Changing a nanobody against rubrerythrin

The target is rubrerythrin from Spirochaetota: MDFIDVAILMEIEGENFYRDLILKTSNAGLKSILTMLADDEVKHRILFEKMKKSEKIEITISQTGIKAIEIFKEENKNDFIKSINQIQVYESVLKLEKESIDLYTAEVNKANNATQKEVIISIINEEKKHYELIEYIIDLVSKPQRWVEHAEFTIKEEY

The starting binder is a nanobody, numbered sequentially along its chain: QVQLVESGGGLVQAGGSLRLSCAASGRTDDISVMGWFRQAPGKEREFVAAIYLATDYTYYADSVKGRFTISRDNAKNTVYLQMNSLKPEDTAVYYCAARLLGGFGIFNEENYYWGQGTQVTVSS

Computed backbone of the complex, before any changes:
């Protein structure tokens, strides 16, 4: 099974995690965040499918991180945090995101095609933002005092 | 805590068809993937097909693509494997498998609960 086939399966697993959480979540803001995460995984799968078919690819930058921050600022803290259930599923998707990042990073060093490298790097950057967002949600369950004042998820990765 | 009961196995001539069923009970709300593996005598168990329950995405082993179809009945917690154009090399014990939320790696057998298996025999 080659890299692109494995990558497609990893993105399918990620979308499935997020869609399952959506079905079990009642808070509208959290549903919106999970929906954007699932749609990003679909975008990534399509990019890998186009790479497999040697089709032309245009890279677009996800707005998920920025929009998630806006949702956190507008949501009621207590209602949002109480709506977080299935924490073990969030922990599993965090692990999946890390494994995707590691797998895709190893592949970037082997890629012969500059365009393919750029696409994989863009996906890695989005998966890192997913990781930080999910990690923040997990932290809110145990550390609700971190609400909003720690909403800048992307600062460290740009360094 | 998940129980799986397969049915529908049997003897069929090459080129024929069979439909396998698997009914899940117990902690069915926590199931994320259902699928089928098979084991021929003297061989390791191998992946056949799976369906992701939140998205209905299906995945097939290369050896069965175009011949086998996995589907499910949401109301009955049941998954089906329609096997067409059967070949003698499809002869095996077919196991239903279910993976709970929290596992990943569709080929990773340690993440699955297993049925008892049902024998499929394809004569030449």
């Amino acid at each position: 099974m080659d890299f692109i086939d494995v990558a497609i399966l990893m993105e399918i697993e990620g979308e499935n995690f997020y869609r399952d959480l959506i079905l079990k979540t009642s808070n509208a803001g959290l549903k919106s965040i999970l929906t954007m995460l699932a749609d990003d995984e679909v975008k990534h799968r399509i990019l890998f499918e186009k790479m497999k078919k040697s089709e032309k690819i245009e890279i677009t930058i996800s707005q998920t991180g920025i929009k998630a921050i806006e949702i956190f600022k507008e949501e009621n803290k207590n209602d949002f945090i109480k709506s977080i259930n299935q924490i073990q599923v969030y922990e599993s998707v965090l692990k999946l995101e890390k494994e995707s990042i590691d797998l895709y990073t190893a592949e970037v060093n082997k890629a012969n095609n500059a365009t393919q490298k750029e696409v994989i790097i863009s996906i890695i950057n989005e998966e890192k933002k997913h990781y930080e967002l999910i990690e923040y949600i997990i932290d809110l369950v145990s550390k609700p005092q971190r609400w909003v004042e720690h909403a800048e998820f992307t600062i460290k990765e740009e360094y | 805590q998940v129980q799986l009961v397969e049915s529908g196995g049997g003897l069929v001539q090459a080129g024929g068809s069979l439909r396998l069923s698997c009914a899940a009970s117990g902690r069915t709300d926590d199931i994320s993937v259902m699928g089928w593996f098979r084991q021929a005598p003297g061989k390791e168990r191998e992946f056949v097909a799976a369906i992701y329950l939140a998205t209905d995405y299906t995945y097939y082993a290369d050896s069965v693509k175009g011949r086998f179809t996995i589907s499910r009945d949401n109301a009955k917690n049941t998954v089906y494997l329609q096997m067409n154009s059967l070949k003698p090399e499809d002869t095996a014990v077919y196991y239903c498998a279910a993976r709970l939320l929290g596992g990943f790696g569709i080929f990773n057998e340690e993440n699955y609960y297993w049925g008892q298996g049902t024998q499929v025999t394809v004569s030449s």

Every structure and every effect on binding described here is a computer prediction, not a measurement.

Is the binder with Y52->L predicted to hold the target more tightly or more loosely than the parent, our best design so far? More loosely. Y52, in the binder's CDR2 loop, rests against I12, E13 and N16 on a target helix. With leucine there, no reliable pose emerges. A flat ring may cover this patch in a way that a smaller, branched side chain cannot. We keep tyrosine.

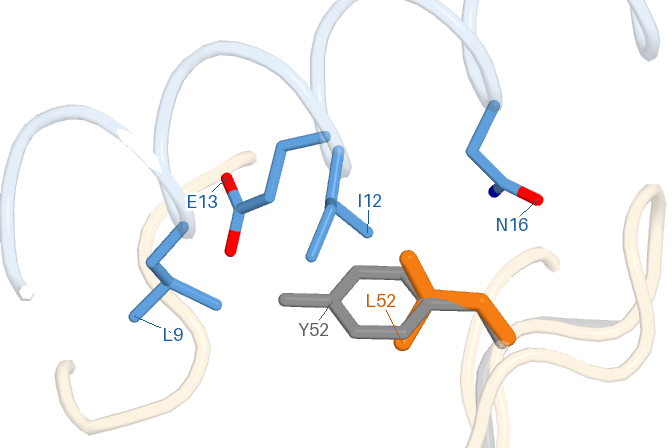
Y52->L beside target L9, I12, E13 and N16, with the old side chain gray, the new one orange and target residues blue. The close-ups each come from a single predicted structure, whose polar contacts are dashed; some don't hold up in repeat predictions, and the text doesn't count them.

Should we expect S32->G to gain binding? No, it is predicted to lose binding. S32, in CDR1, only grazes target N16, yet the glycine variant cannot be placed with confidence. So slight a contact hardly explains the loss. Perhaps glycine makes the loop too flexible. Serine stays.

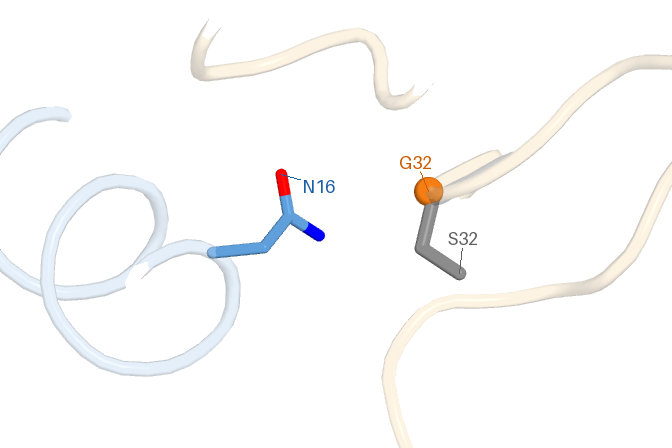
S32->G near target N16, with the variant laid onto the parent's pose.

What happens to predicted affinity when we introduce Y57->W? It falls. The binder's Y57, in CDR2, lies against target I12, while the tryptophan variant has no dependable pose. The larger double ring may be hard to fit beside the helix, and we leave it behind.

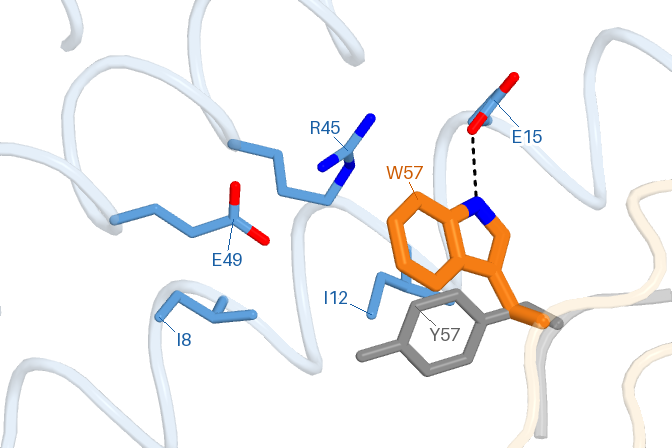
Y57->W with target I8, I12, E15, R45 and E49.

Does R99->Y push the modelled affinity up or down? Neither, it seems. R99, in CDR3, forms a salt bridge with target E13, whereas tyrosine finds no lasting partner. Elsewhere, the binder's I106 settles against target L9, and its F104 loses contact with target F17 and K95. The salt bridge looks dispensable, or the rearrangement makes up for it. With nothing gained, the parent stands.

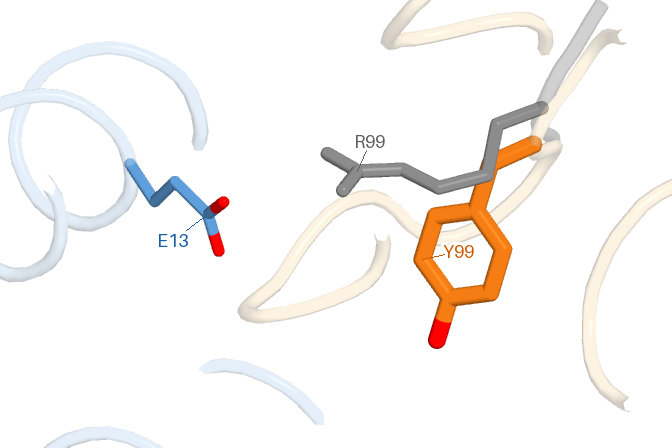
R99->Y beside target E13.

Would you expect I106->L to bind more tightly or more loosely than the parent? More tightly, in the prediction. Both side chains at this CDR3 position merely brush target L9 and E13, so the contacts do not explain the gain. Leucine branches farther from the backbone than isoleucine and may suit the loop's shape better. This variant becomes the parent.

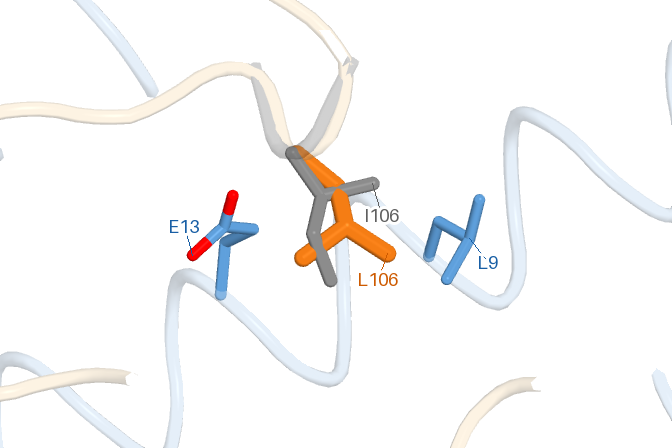
I106->L beside target L9 and E13.

Does Y52->F + G103->T count as a predicted gain in binding? Yes, and a large one. The binder's F52 covers target I12, E13 and N16 just as tyrosine did, without the hydroxyl. In CDR3, T103 skims target F17, as glycine did. The binder's F104 adds contact with target E13, while its D30 loses a salt bridge that it makes to target K24 in the parent. A less polar ring might sit more comfortably here, or threonine might stiffen the loop, but we cannot divide the credit. Both changes are carried forward.

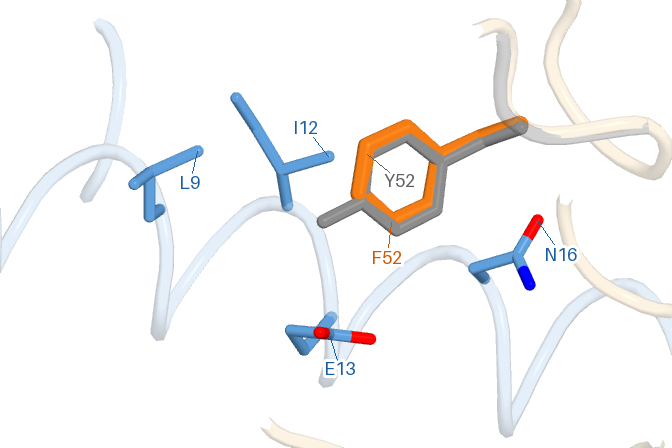
Y52->F with target L9, I12, E13 and N16.

What does Y57->Q do to computed affinity? Affinity rises. In this parent, the binder's Y57 lies against target I12 and R45. Glutamine gives up R45, keeps I12 and adds a hydrogen bond to target N16. Its slender side chain ends in an amide, a natural partner for asparagine, which may explain the gain.

The neighbors adjust too. The binder's T55 trades contact with target E15 for a hydrogen bond to N16, while A54 loses its backbone bond to N16. Farther off, D30 regains its salt bridge to target K24, L106 makes a backbone hydrogen bond to target E13, and F104 loses touch with E13. We adopt Q57.

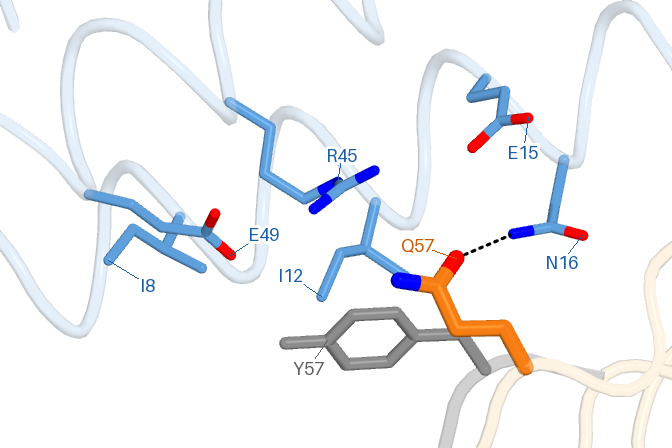
Y57->Q among target I8, I12, E15, N16, R45 and E49.

Which way does F52->L move the predicted affinity? Down, and a long way. Leucine still reaches target I12, E13 and N16, but the binder's T55 and Q57 both lose their hydrogen bonds to N16. A54 recovers its backbone bond to N16 and T55 its contact with target E15, evidently without making up the loss. Leucine has now fallen short of both tyrosine and phenylalanine, which suggests that the ring's shape matters, beyond being hydrophobic. F52 remains.

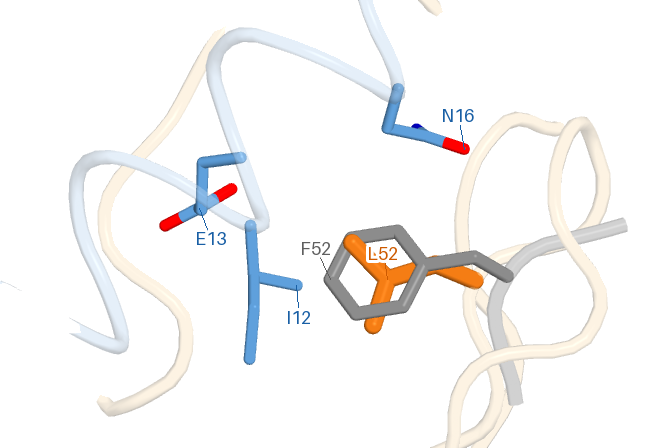
F52->L against target I12, E13 and N16.

Is the modelled grip tighter or looser with L106->H? Far looser. In the parent, L106 now leans on target L9 and hydrogen-bonds through its backbone to target E13. The histidine variant docks differently, with H106 bonding to target D102 instead. A polar ring is probably a poor match for the hydrophobic surface at L9, and a new hydrogen bond need not mean a better interface. We keep leucine.

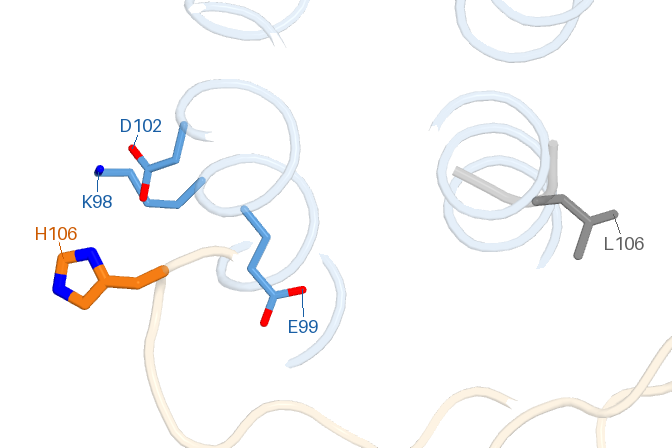
L106->H near target K98, E99 and D102, with the old binder laid onto the new pose.

Is S32->T a gain for predicted binding? No, it is neutral. The binder's S32 is only just in reach of target D20 in this parent, and threonine, with its extra methyl group, makes fuller contact. There seems to be room for the methyl but little reward for it, so the parent is unchanged.

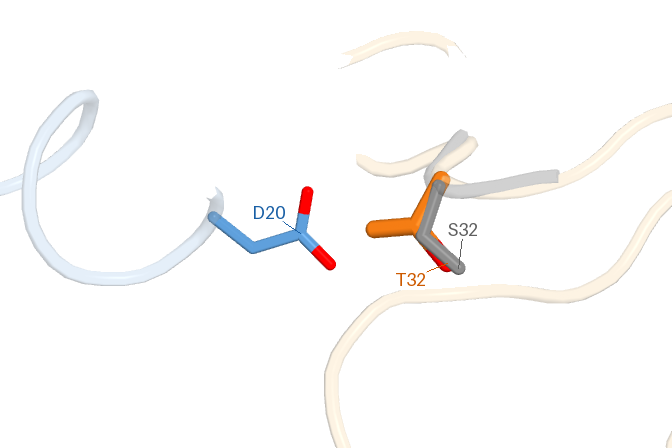
S32->T beside target D20.

What becomes of the expected affinity with D29->T? It holds steady. This CDR1 residue hydrogen-bonds to target K24 through its backbone, and threonine does the same. That is probably why the side chain can change, and even lose its charge, at no clear cost. We stay with D29.

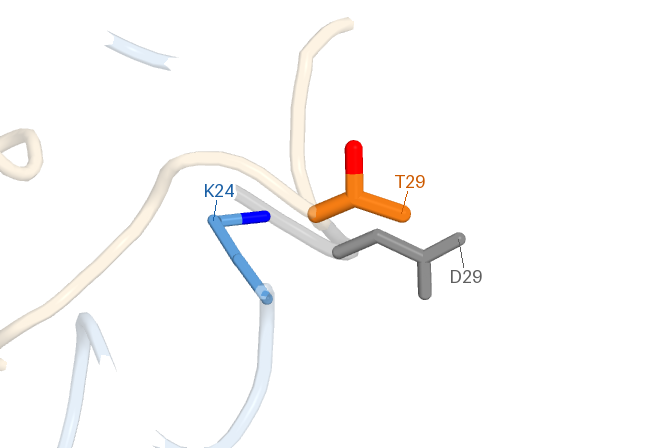
D29->T beside target K24.

Would you say L106->P sends the computed affinity up or down? Sharply down. The binder's contacts from this position to target L9 and E13 give way to a different pose, in which P106 touches target V6. Proline has no backbone NH to donate and restricts how a loop can bend, so it may disrupt the shape CDR3 needs here. L106 stays.

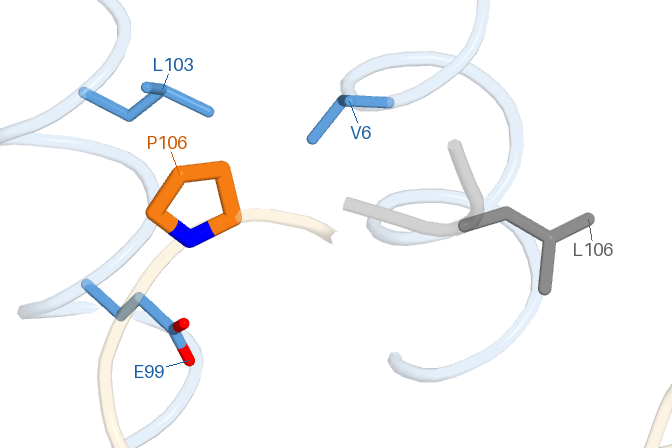
L106->P near target V6, E99 and L103, with the old binder laid onto the new pose.

Does T55->P make for tighter or looser predicted binding than the parent? Looser. T55, in CDR2, hydrogen-bonds to target N16 and lies against R19. Proline touches E15, N16 and R19 but makes no hydrogen bond, and the binder's Q57 loses its own bond to N16. The binder's K65 also comes close to target K52, bringing positive charges together. The lost bonds and this repulsion plausibly outweigh the wider contact. Threonine is retained.

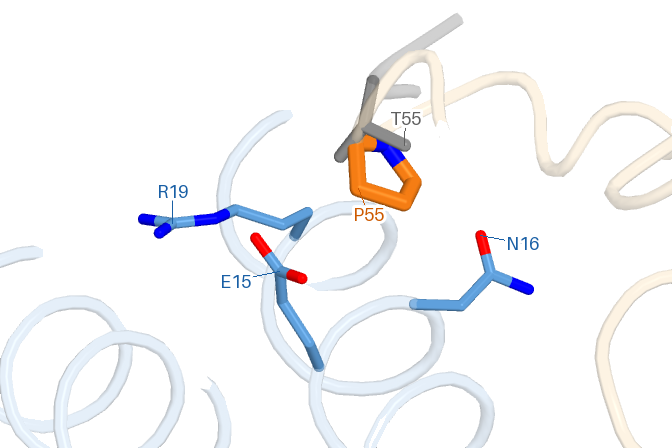
T55->P with target E15, N16 and R19.

Should D30->E + F107->I be expected to improve binding? No, the pair is predicted to weaken it. In CDR1, E30 keeps the charge of D30 but fails to hold the salt bridge to target K24. In CDR3, I107 meets target M1 and L9 as phenylalanine did, though with a smaller surface. The binder's F52 also loses contact with target E13. Either change could be responsible, and we take neither.

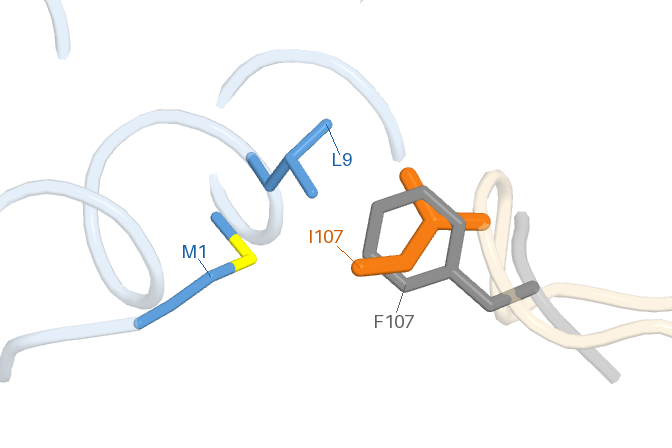
F107->I beside target M1 and L9.

How does predicted affinity respond to S32->G + A54->S? It falls steeply. The binder's G32 loses the faint contact serine had with target D20. In CDR2, A54 sits against target R19 and D20, but the more polar S54 keeps only D20. The salt bridge from the binder's D30 to target K24 also goes. Glycine at 32 was unfavorable alone in an earlier parent, so it probably contributes, but the share due to S54 is unknown. Both are set aside.

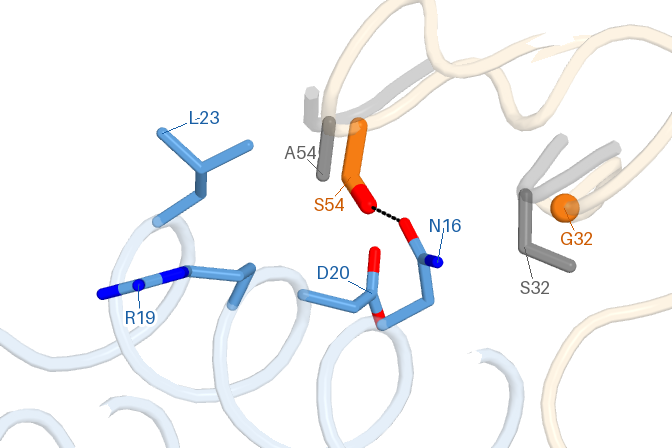
A54->S and S32->G with target N16, R19, D20 and L23.

Up or down: where does A54->W + G105->H take the modelled affinity? Far down. In the parent, A54 fits against target R19 and D20, and G105, in CDR3, makes a backbone hydrogen bond to target E13. The variant has no trustworthy pose. Both changes put a bulky ring where a tiny residue approaches the helix, so crowding is a reasonable guess, at either site or both. The parent stands.

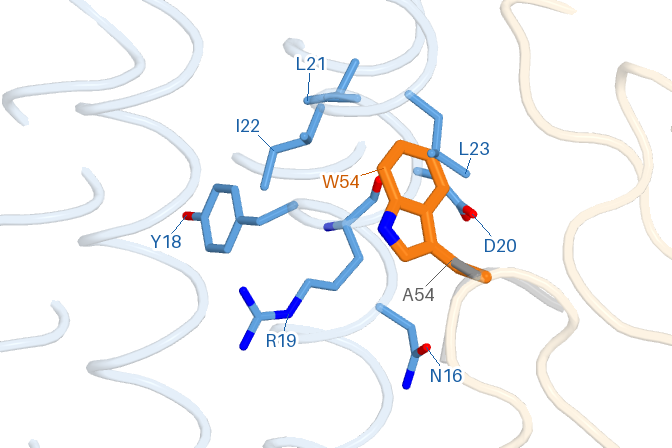
A54->W near target N16, R19, D20 and L23, with the variant laid onto the parent's pose.

Is T55->I + L101->W predicted to bind more tightly or more loosely than the parent? Much more loosely. The binder's T55 bonds to target N16 and touches R19, and its L101, in CDR3, rests on target D20. No convincing pose is found for the variant. Isoleucine lacks threonine's hydroxyl, as proline did, and tryptophan may be too large beside D20, but this trial cannot separate the two effects. Neither is kept.

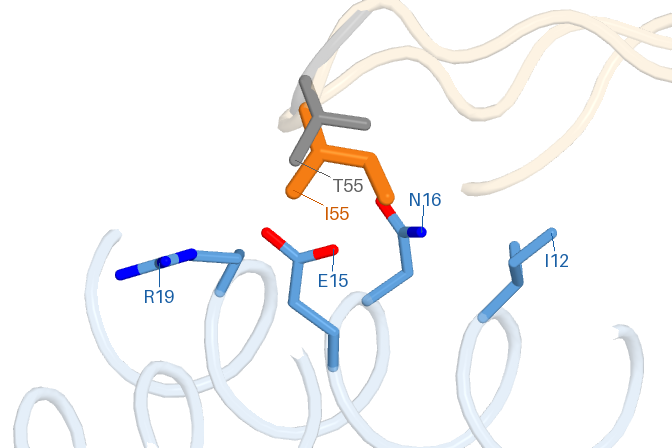
T55->I near target I12, E15, N16 and R19, with the variant laid onto the parent's pose.

The best design overall carries Y52->F + Y57->Q + G103->T + I106->L. It has a confidently modelled interface and is predicted to bind far better than the starting nanobody.

Its sequence is: QVQLVESGGGLVQAGGSLRLSCAASGRTDDISVMGWFRQAPGKEREFVAAIFLATDQTYYADSVKGRFTISRDNAKNTVYLQMNSLKPEDTAVYYCAARLLGTFGLFNEENYYWGQGTQVTVSS

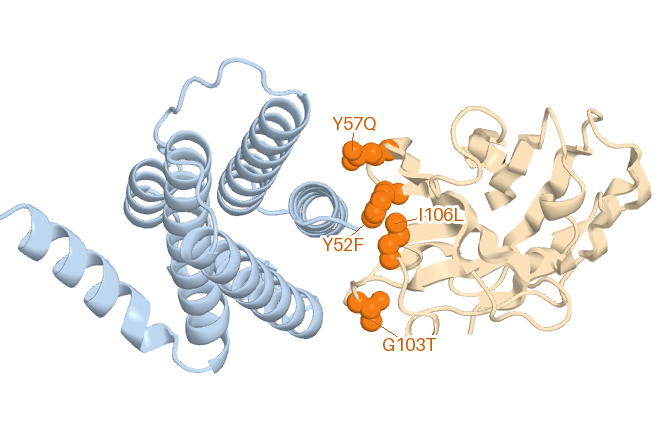
The whole final complex, with the target pale blue, the binder pale orange and the side chains that differ from the start as orange spheres.

So what does this target want from a binder? The predictions favor covering the helical face from target L9 to K24 with a mix of hydrophobic and hydrogen-bonding side chains. Over target I12, E13 and N16, they favor an aromatic ring at binder position 52, with phenylalanine and T103 supported only as a pair. Around target N16, they favor modestly sized polar partners, the binder's T55 and Q57. Beside target L9 they favor leucine at 106, flanked by the binder's Y59 and F107.

The binder's F104 spans target F17, K95, L96 and E99, and the backbones of G102 and G105 bond to target S92 and E13, though none of these positions was varied alone. The salt bridge from the binder's D30 to target K24 is present in the best design, but its separate worth is uncertain. There is some latitude too: threonine at binder position 29 or 32, or tyrosine at 99 in an earlier parent, leaves predicted binding about the same.

The predictions argue against glycine at 32, leucine at 52, proline at 55, tryptophan at 57, and histidine or proline at 106. More tentatively, since these changes came only in pairs, they favor keeping 54 and 105 small, avoiding extra bulk at 101 and leaving the ring at 107.